The target is the 3'-5' exonuclease from Chloroflexota bacterium, and the binder is a 92-residue minibinder.

Target sequence: MRRSQGRETAKMKAKEIIGRNPLYLDTETTGTGRLDEVIDLAVINSDGTVLFDSLVKPTIPIPAGATRVHQLDDAMVSRASEFDEIYEGLTNLLRSRVVAIFNAEFDVRLLRQSAMKHNLGWQPSVFETVCVMNLYAQYYGEWSDYHQSYTWQSLEKARRQLGINLPNTHRALDDALLAREVLHRMAA
Starting binder sequence: MSEFEKILKKAKRVLDDESANREDYESIQEDAMQLYQSFQRKAAQGPDALSEEEEEELEKARQLHDYLHLGKNADAEILADLLRDFLEELNQ

A model of the two together, with the target as the first chain:
């Protein structure tokens, strides 16, 4: 069952977030575990312009399973900057900003893990994150009495439910743009 | 049967279904995230809010969601491969 109050609240929150001129961020990674690293990173300005879009060379090989998903392999990242080379520029870019991420917990964890591989700190309090996924669940409005929460919707499901047609290049940039579009559609 | 075991049973049925599509795999991912978030809310009640078994299921639900998240823009065949990879890792 969908609840119209949740949609209106999420719409007003989306408008509030957009009014704070957020950045949008997404990553591709070597995997999902505690030793995995970011290999593709995109940051988009509030107006949709690209502020950062680069491959990142990890300290570990890219597993074939990850390559099957995002089409990135060791040869493609072999000349990319390592995370320690982009760290200062990235943290300065994000400093004091609201950063909207579809699945904020995942991407922040992987950014932290990449920094730790180079003995760098990662301070979550340097910027504020917004999880678009959680806001969209409220916007979609499907309630679970069992969980006492709005049901989660995947990014791809959000794209189809909203009718968003953006290119899929298997790069972090595409998903960052999609997250931005999801947020703007909720505000409309 | 635990909530995570119910998700695993559904995952195995989807893998056995030759007609399964991307939405079927997304449904598994959605179930995993839902379960993970429900355990996170319970854990926030205090340092001993979750049993050891519940903490294990929280981590497994996170891992299942994360495996399928890697394939967020992939077709059903790649999602099936990721799910098989997760199930193999779970048995080690």
């Amino acid at each position: 069952m969908r609840r119209s109050q949740g949609r209106e609240t999420a719409k007003m929150k989306a408008k509030e977030i957009i009014g704070r001129n957020p950045l949008y961020l997404d990553t591709e990674t070597t995997g999902t575990g505690r030793l995995d690293e970011v290999i593709d990173l995109a940051v988009i300005n509030s107006d949709g312009t690209v502020l950062f879009d680069s491959l990142v060379k990890p300290t570990i090989p890219i597993p074939a399973g990850a390559t099957r998903v995002h089409q990135l392999d060791d040869a493609m990242v072999s000349r990319a900057s390592e995370f320690d080379e982009i760290y200062e520029g990235l943290t300065n870019l994000l400093r004091s900003r609201v950063v909207a991420i579809f699945n904020a917990e995942f991407d922040v964890r992987l950014l932290r893990q990449s920094a730790m591989k180079h003995n760098l700190g990662w301070q979550p309090s340097v910027f504020e994150t917004v999880c678009v996924m959680n806001l969209y669940a409220q916007y979609y409005g499907e309630w679970s009495d069992y969980h006492q929460s709005y049901t989660w919707q995947s990014l791809e499901k959000a794209r189809r439910q909203l009718g968003i047609n953006l290119p899929n290049t298997h790069r972090a940039l595409d998903d960052a743009l999609l997250a931005r579009e999801v947020l703007h559609r909720m505000a409309a | 049967m635990s909530e995570f075991e119910k998700i695993l049973k559904k995952a195995k049925r989807v893998l056995d279904d030759e007609s399964a599509n991307r939405e079927d795999y997304e449904s598994i991912q959605e179930d995993a995230m839902q379960l993970y978030q429900s355990f996170q809310r319970k854990a926030a009640q205090g340092p001993d809010a979750l049993s050891e078994e519940e903490e294990e299921e929280l981590e497994k639900a996170r891992q299942l969601h994360d495996y399928l998240h890697l394939g967020k823009n992939a077709d059903a065949e790649i999602l099936a491969d990721l799910l098989r990879d997760f199930l193999e890792e779970l048995n080690q």

Every structure and every change in binding described here was computed by a model; none was measured in an experiment.

The first design carried E30D/M33Q/L70M, with the starting binder as the reference. Predicted affinity for the target decreased following these mutations, so the starting binder remained the reference. E30 and M33 sit on the binder's helix 2, where both packed against the target's W152, and E30 also paired with K157. D30 kept that salt bridge but lost the packing, while Q33 still touched W152 but no longer M133. On helix 3, M70 kept L70's contacts with G31 and T32 and added A66. The shorter acid and the more polar side chain probably gave up useful apolar contact, though the three changes cannot be separated.

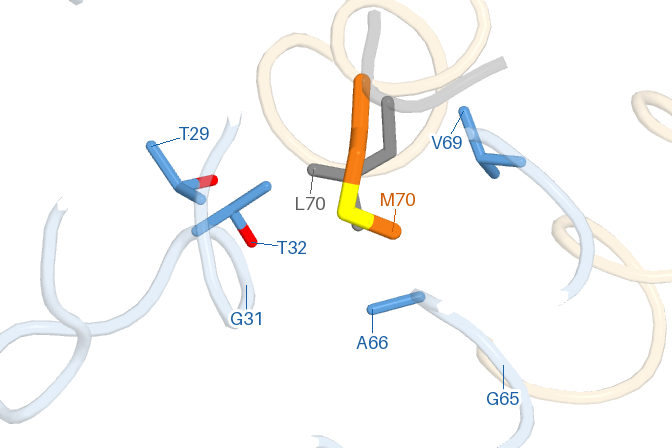
Close-up of L70M, with the old side chain in gray, the new one in orange and target residues, including G31, T32 and A66, in blue. These views use one predicted model apiece and draw its polar contacts as dashes; the description keeps to bonds found in a majority of the models.

The next design combined E30M/G71F. With both applied to the starting binder, binding was predicted to go down sharply, and the reference was unchanged. E30 had packed on the target's W152 and K157 and formed a salt bridge with K157; G71, at the end of helix 3, had only grazed V69. The model could not place either new side chain with certainty, so their contacts cannot be compared. Methionine has no charge to offer K157, which may be part of the cost, but nothing here separates it from the effect of the bulky F71.

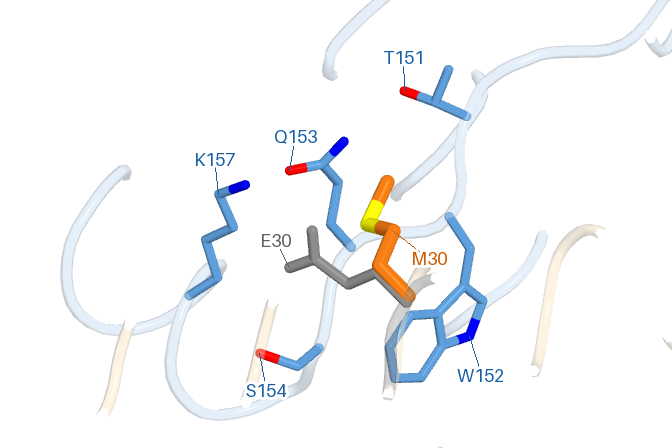
Close-up of E30M, laid onto the earlier design's pose, near target residues W152, S154 and K157.

R62Y/D66E changed two helix 3 positions that face the target's helices. With these mutations, the modelled binder held the target less firmly, and the starting binder stayed the reference. R62 had been close to R109, a residue of like charge; Y62 removed that clash of charges and packed on E105 instead. E66 kept everything D66 had done: packing on T32 and F106 and a salt bridge with R109. Elsewhere, E23 lost its salt bridge with R160 and Q40 its hydrogen bond to E105. Those lost polar contacts may have outweighed the relief at R109.

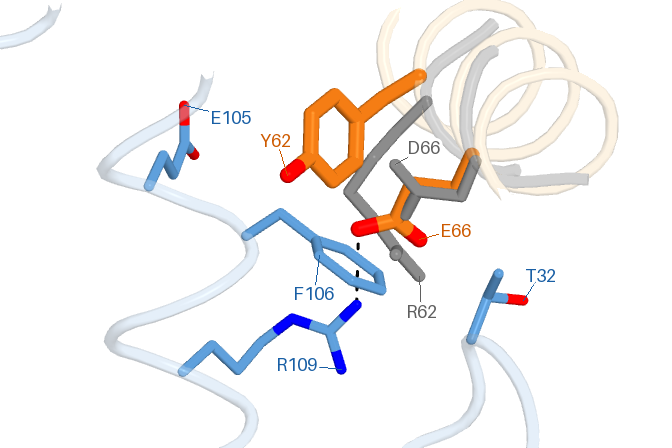
Close-up of R62Y and D66E, with target residues T32, E105, F106 and R109.

Q34M was a single mutation in the middle of helix 2. The predicted grip of this variant on the target tightened, and it became the new reference. Q34 had packed on the target's H147 and hydrogen-bonded to S149 and to the backbone of W152. M34 gave up both hydrogen bonds, kept H147 and added packing on T151 and W152. The likely reason is that a long, apolar side chain suits a surface containing a tryptophan better than a polar amide does, even at the price of two hydrogen bonds.

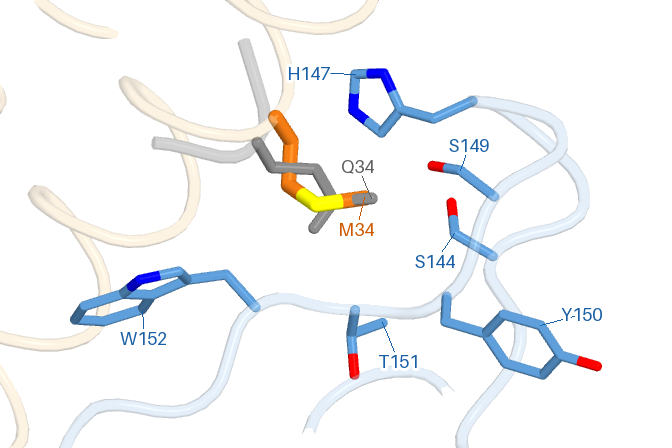
Close-up of Q34M, with target residues H147, S149, T151 and W152.

K72N altered the loop after helix 3. The variant was predicted to be a much poorer binder than the reference, which was therefore kept. K72 had reached into an acidic cluster on the target, forming salt bridges with D26, E28 and D175. N72 made only glancing contact with its surroundings, among them E156 and N168, and E26 on helix 2 also lost a hydrogen bond to S154. Asparagine is shorter than lysine and carries no charge, so it could not replace the attraction to three acids.

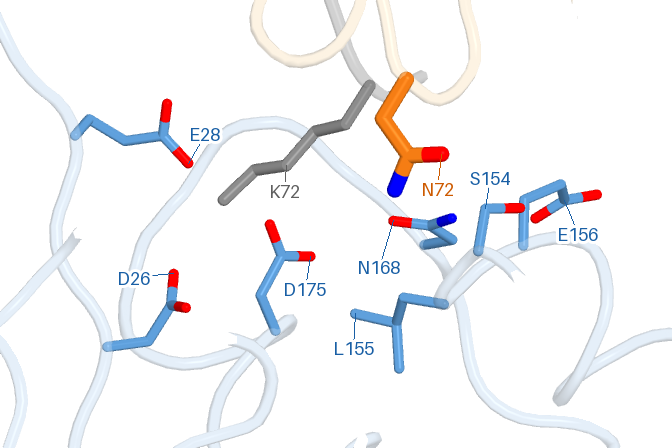
Close-up of K72N, with target residues D26, E28, N168 and D175.

H69V replaced a helix 3 histidine that packed on the target's F106. Predicted affinity decreased strongly relative to the reference, and the Q34M design stayed in place. V69 still packed on F106, and N73 gained a hydrogen bond to H170. Against this, E26 lost its hydrogen bond to S154, E30 its packing on W152 and Y36 its packing on E105. Valine is smaller than histidine and not aromatic, so it probably made a weaker partner for the phenylalanine ring, although most of the visible losses lay elsewhere.

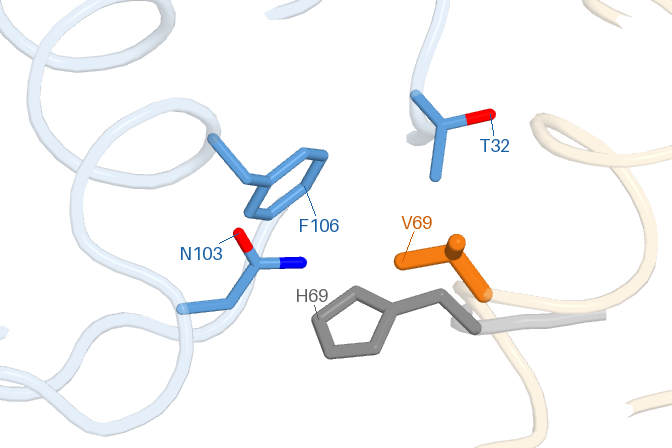
Close-up of H69V, with target residues T32, N103 and F106.

M34F/A74I returned to position 34 and added a change in the loop before helix 4. When these were applied to the reference, binding was predicted to go down by a large margin, and neither mutation was carried forward. M34 had packed on H147, T151 and W152 of the target, while A74 had merely skimmed H170. Neither new side chain could be placed reliably, so the contacts do not explain the result. Phenylalanine is apolar like methionine but more rigid, and it may not have fitted here; I74 could equally have contributed.

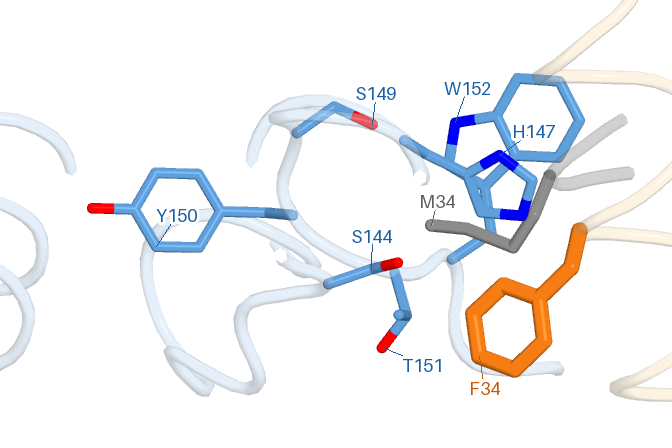
Close-up of M34F, with target residues H147, Y150, T151 and W152.

R41L/L82M paired a helix 2 position with one on helix 4. With them, the modelled binder held the target far less firmly, and the reference did not change. R41 had hydrogen-bonded to the backbone of the target's H147; L41 made no lasting contact with the target. M82 packed on V69 just as L82 had. Nearby, L70 shifted from G31 towards A66. Leucine cannot form a side-chain hydrogen bond, so the loss at position 41 is a plausible cause, but the two mutations were never tested apart.

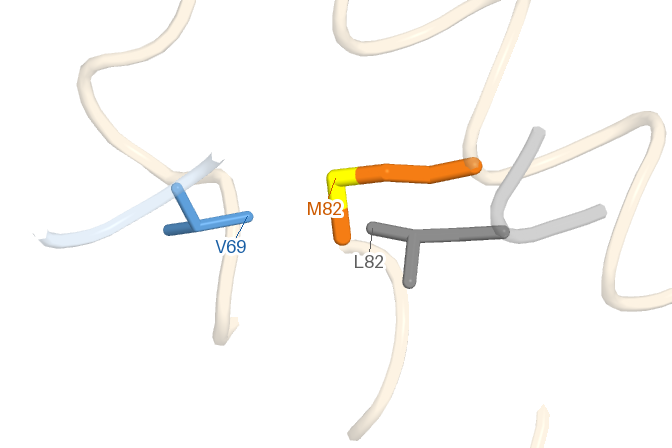
Close-up of L82M, with target residue V69.

M34L tested another apolar side chain at position 34. The predicted grip of the variant on the target loosened, and M34 was retained. Where M34 had packed on H147, T151 and W152, L34 packed on H147 alone. E30 partly made up for this, newly packing on T151 and hydrogen-bonding to the backbone of W152. Leucine is as apolar as methionine but shorter and branched, which probably explains its narrower reach across this part of the target.

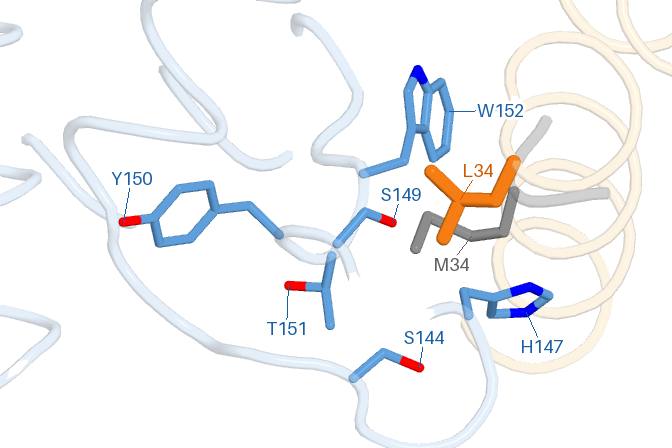
Close-up of M34L, with target residues H147, T151 and W152.

G71S put a small polar side chain at the end of helix 3. The variant was predicted to be a much poorer binder than the reference, and G71 was kept. G71 had only brushed the target's V69, whereas S71 packed on it, and the neighbouring L70 also gained contact with V69. The one loss was E26's hydrogen bond to S154. These contacts do not account for so large a drop.

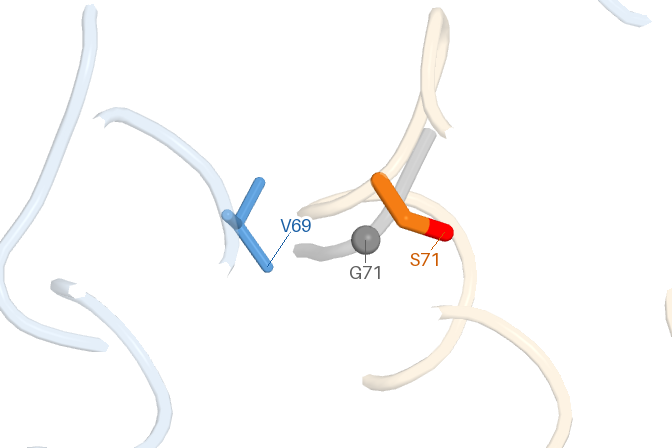
Close-up of G71S, with target residue V69.

L70F/D81E changed one residue on helix 3 and one on helix 4. Predicted affinity increased relative to the reference, and the double mutant took its place. L70 had packed on the target's G31 and T32. F70 reached much further, packing on T29, T30, G31, T32, A66, V69 and H70. E81 kept the salt bridge that D81 had formed with R68, while K72 lost its salt bridge with E28. The broad aromatic ring offers more apolar surface than leucine and is the likelier source of the gain, though D81E was not tested alone.

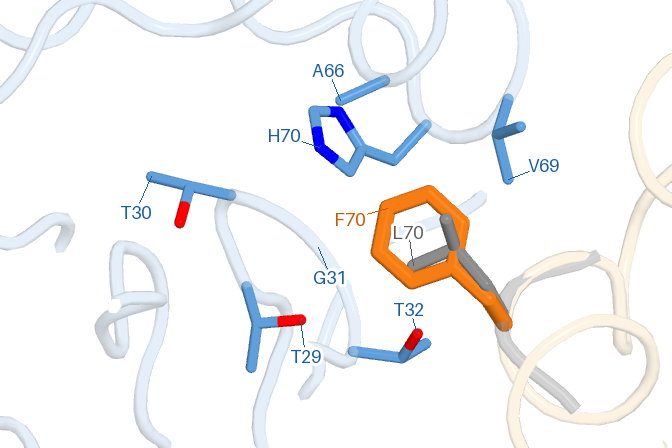
Close-up of L70F, with target residues T29, T30, G31, T32, A66, V69 and H70.

Q40K/K72R/A74S altered helix 2 and the loop between helices 3 and 4. With the three applied together, binding was predicted to go up, and this design became the reference. Q40 had hardly touched the target's E105, while K40 formed a salt bridge with it. K72 had paired with D26 and D175; R72 paired with D26, E28 and D175 and hydrogen-bonded to the backbone of T27. S74 did little more than graze V69. Added positive charge facing acidic residues is the probable reason, but the share due to each mutation is unknown.

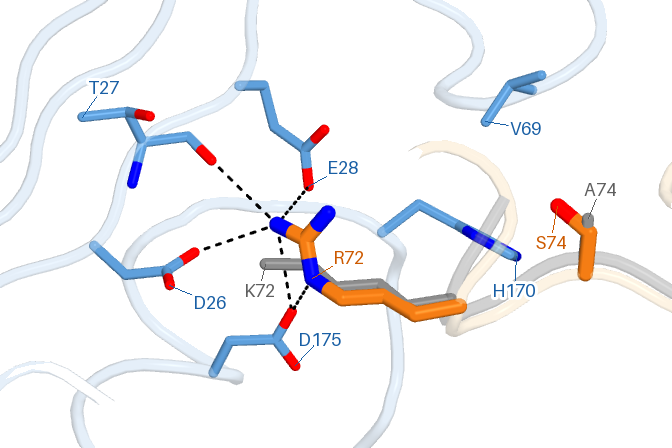
Close-up of K72R and A74S, with target residues D26, T27, E28, V69 and D175.

M34H/R41N modified two helix 2 positions that face the same stretch of the target. With these mutations, the modelled binder held the target less firmly, and the reference was kept. M34 had packed on H147, Y150, T151 and W152. H34 packed only on H147 and T151, but hydrogen-bonded to S149 and to the backbone of W152. N41 lost R41's hydrogen bond to the backbone of H147, and Q37 lost one to N134. The new hydrogen bonds probably did not repay the lost apolar packing and the contact missing at position 41.

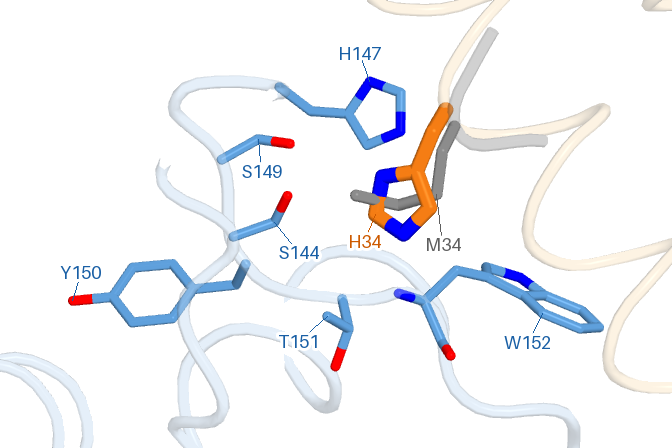
Close-up of M34H, with target residues H147, S149, Y150, T151 and W152.

K40E reversed the charge at position 40 on helix 2. The predicted grip of the variant on the target loosened, and K40 stayed. K40 had formed a salt bridge with the target's E105, whereas E40 sat near that same residue with a matching negative charge. E26 also lost its hydrogen bond to S154. Repulsion in place of attraction is the straightforward explanation.

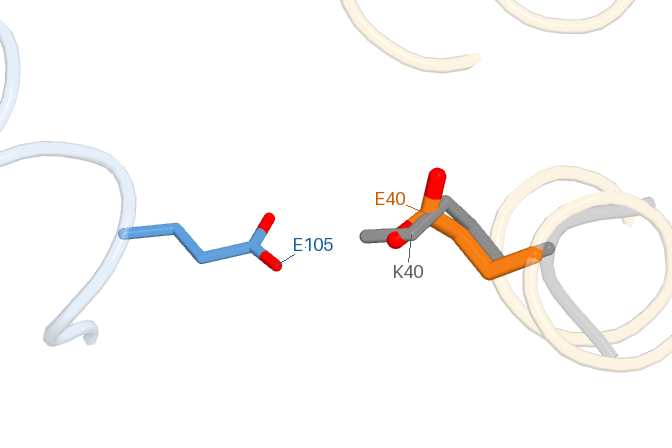
Close-up of K40E, with target residue E105.

E3V/M33I joined a helix 1 position to one on helix 2. The double mutant was predicted to be a poorer binder than the reference, which remained unchanged. E3 had hydrogen-bonded to the target's Y146 and packed on it; V3 scarcely met it. I33 still packed on W152, as M33 had. E26 lost its salt bridge with R160 and its packing on K157. Valine cannot form a side-chain hydrogen bond, so E3V is a reasonable suspect, but the pair does not prove it.

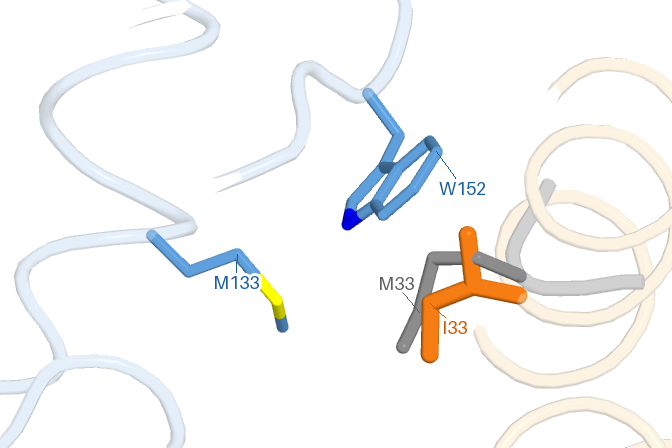
Close-up of M33I, with target residues M133 and W152.

M33V tried a smaller apolar side chain at position 33 by itself. Predicted affinity was maintained, and M33 stayed in the reference. V33 packed on the target's W152, as M33 had. Around it, E23 gained a salt bridge with R160 and H65 a hydrogen bond to N103, while Y36 lost its packing on E105 and H65 its packing on W152. The unchanged contact at position 33 and the mixed shifts around it fit a neutral result.

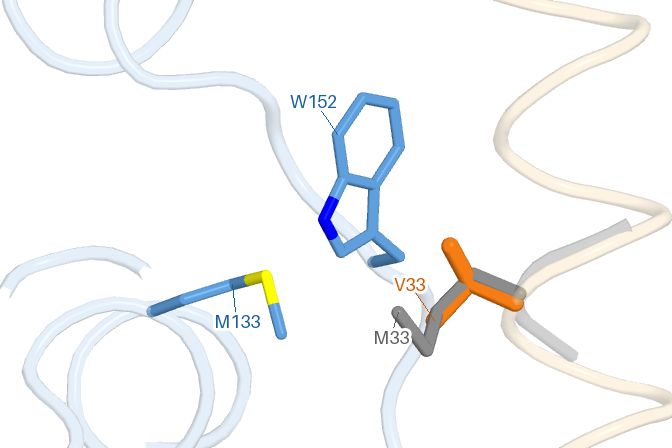
Close-up of M33V, with target residues M133 and W152.

The best design overall was therefore the one that gained Q40K/K72R/A74S, on top of Q34M and L70F/D81E. It was predicted to bind far better than the starting binder.

Final binder sequence: MSEFEKILKKAKRVLDDESANREDYESIQEDAMMLYQSFKRKAAQGPDALSEEEEEELEKARQLHDYLHFGRNSDAEILAELLRDFLEELNQ

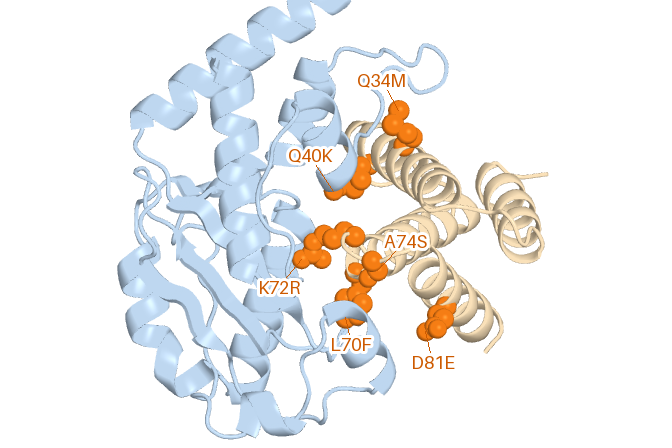
The whole final complex, with the target in pale blue, the binder in pale orange and the side chains that differ from the start as orange spheres.

For this target, the predictions favor a binder with apolar side chains over H147 to W152 and positive charge against its acids. Position 34 has the clearest preference: methionine outdid glutamine and leucine in single swaps, while phenylalanine and histidine also fared worse, each alongside another mutation. At position 33, valine matched methionine; glutamine appeared only in a losing combination. Position 70 seems to want a broad aromatic side chain against T29 to T32, A66, V69 and H70, though phenylalanine arrived together with D81E.

Position 72 needs a long, positively charged side chain for D26, E28 and D175. Lysine clearly beat asparagine, and arginine came in with a winning group. Position 40 favors lysine over glutamate opposite E105. Histidine is preferred to valine at position 69, facing F106, and glycine to serine at position 71, for reasons the contacts leave open. Keeping R41 and E3, which hydrogen-bond to H147 and Y146, looks prudent, but their replacements were tested only in combinations. The things to avoid are negative charge near E105, loss of positive charge at the acidic cluster, and trading apolar contact at position 34 for hydrogen bonds.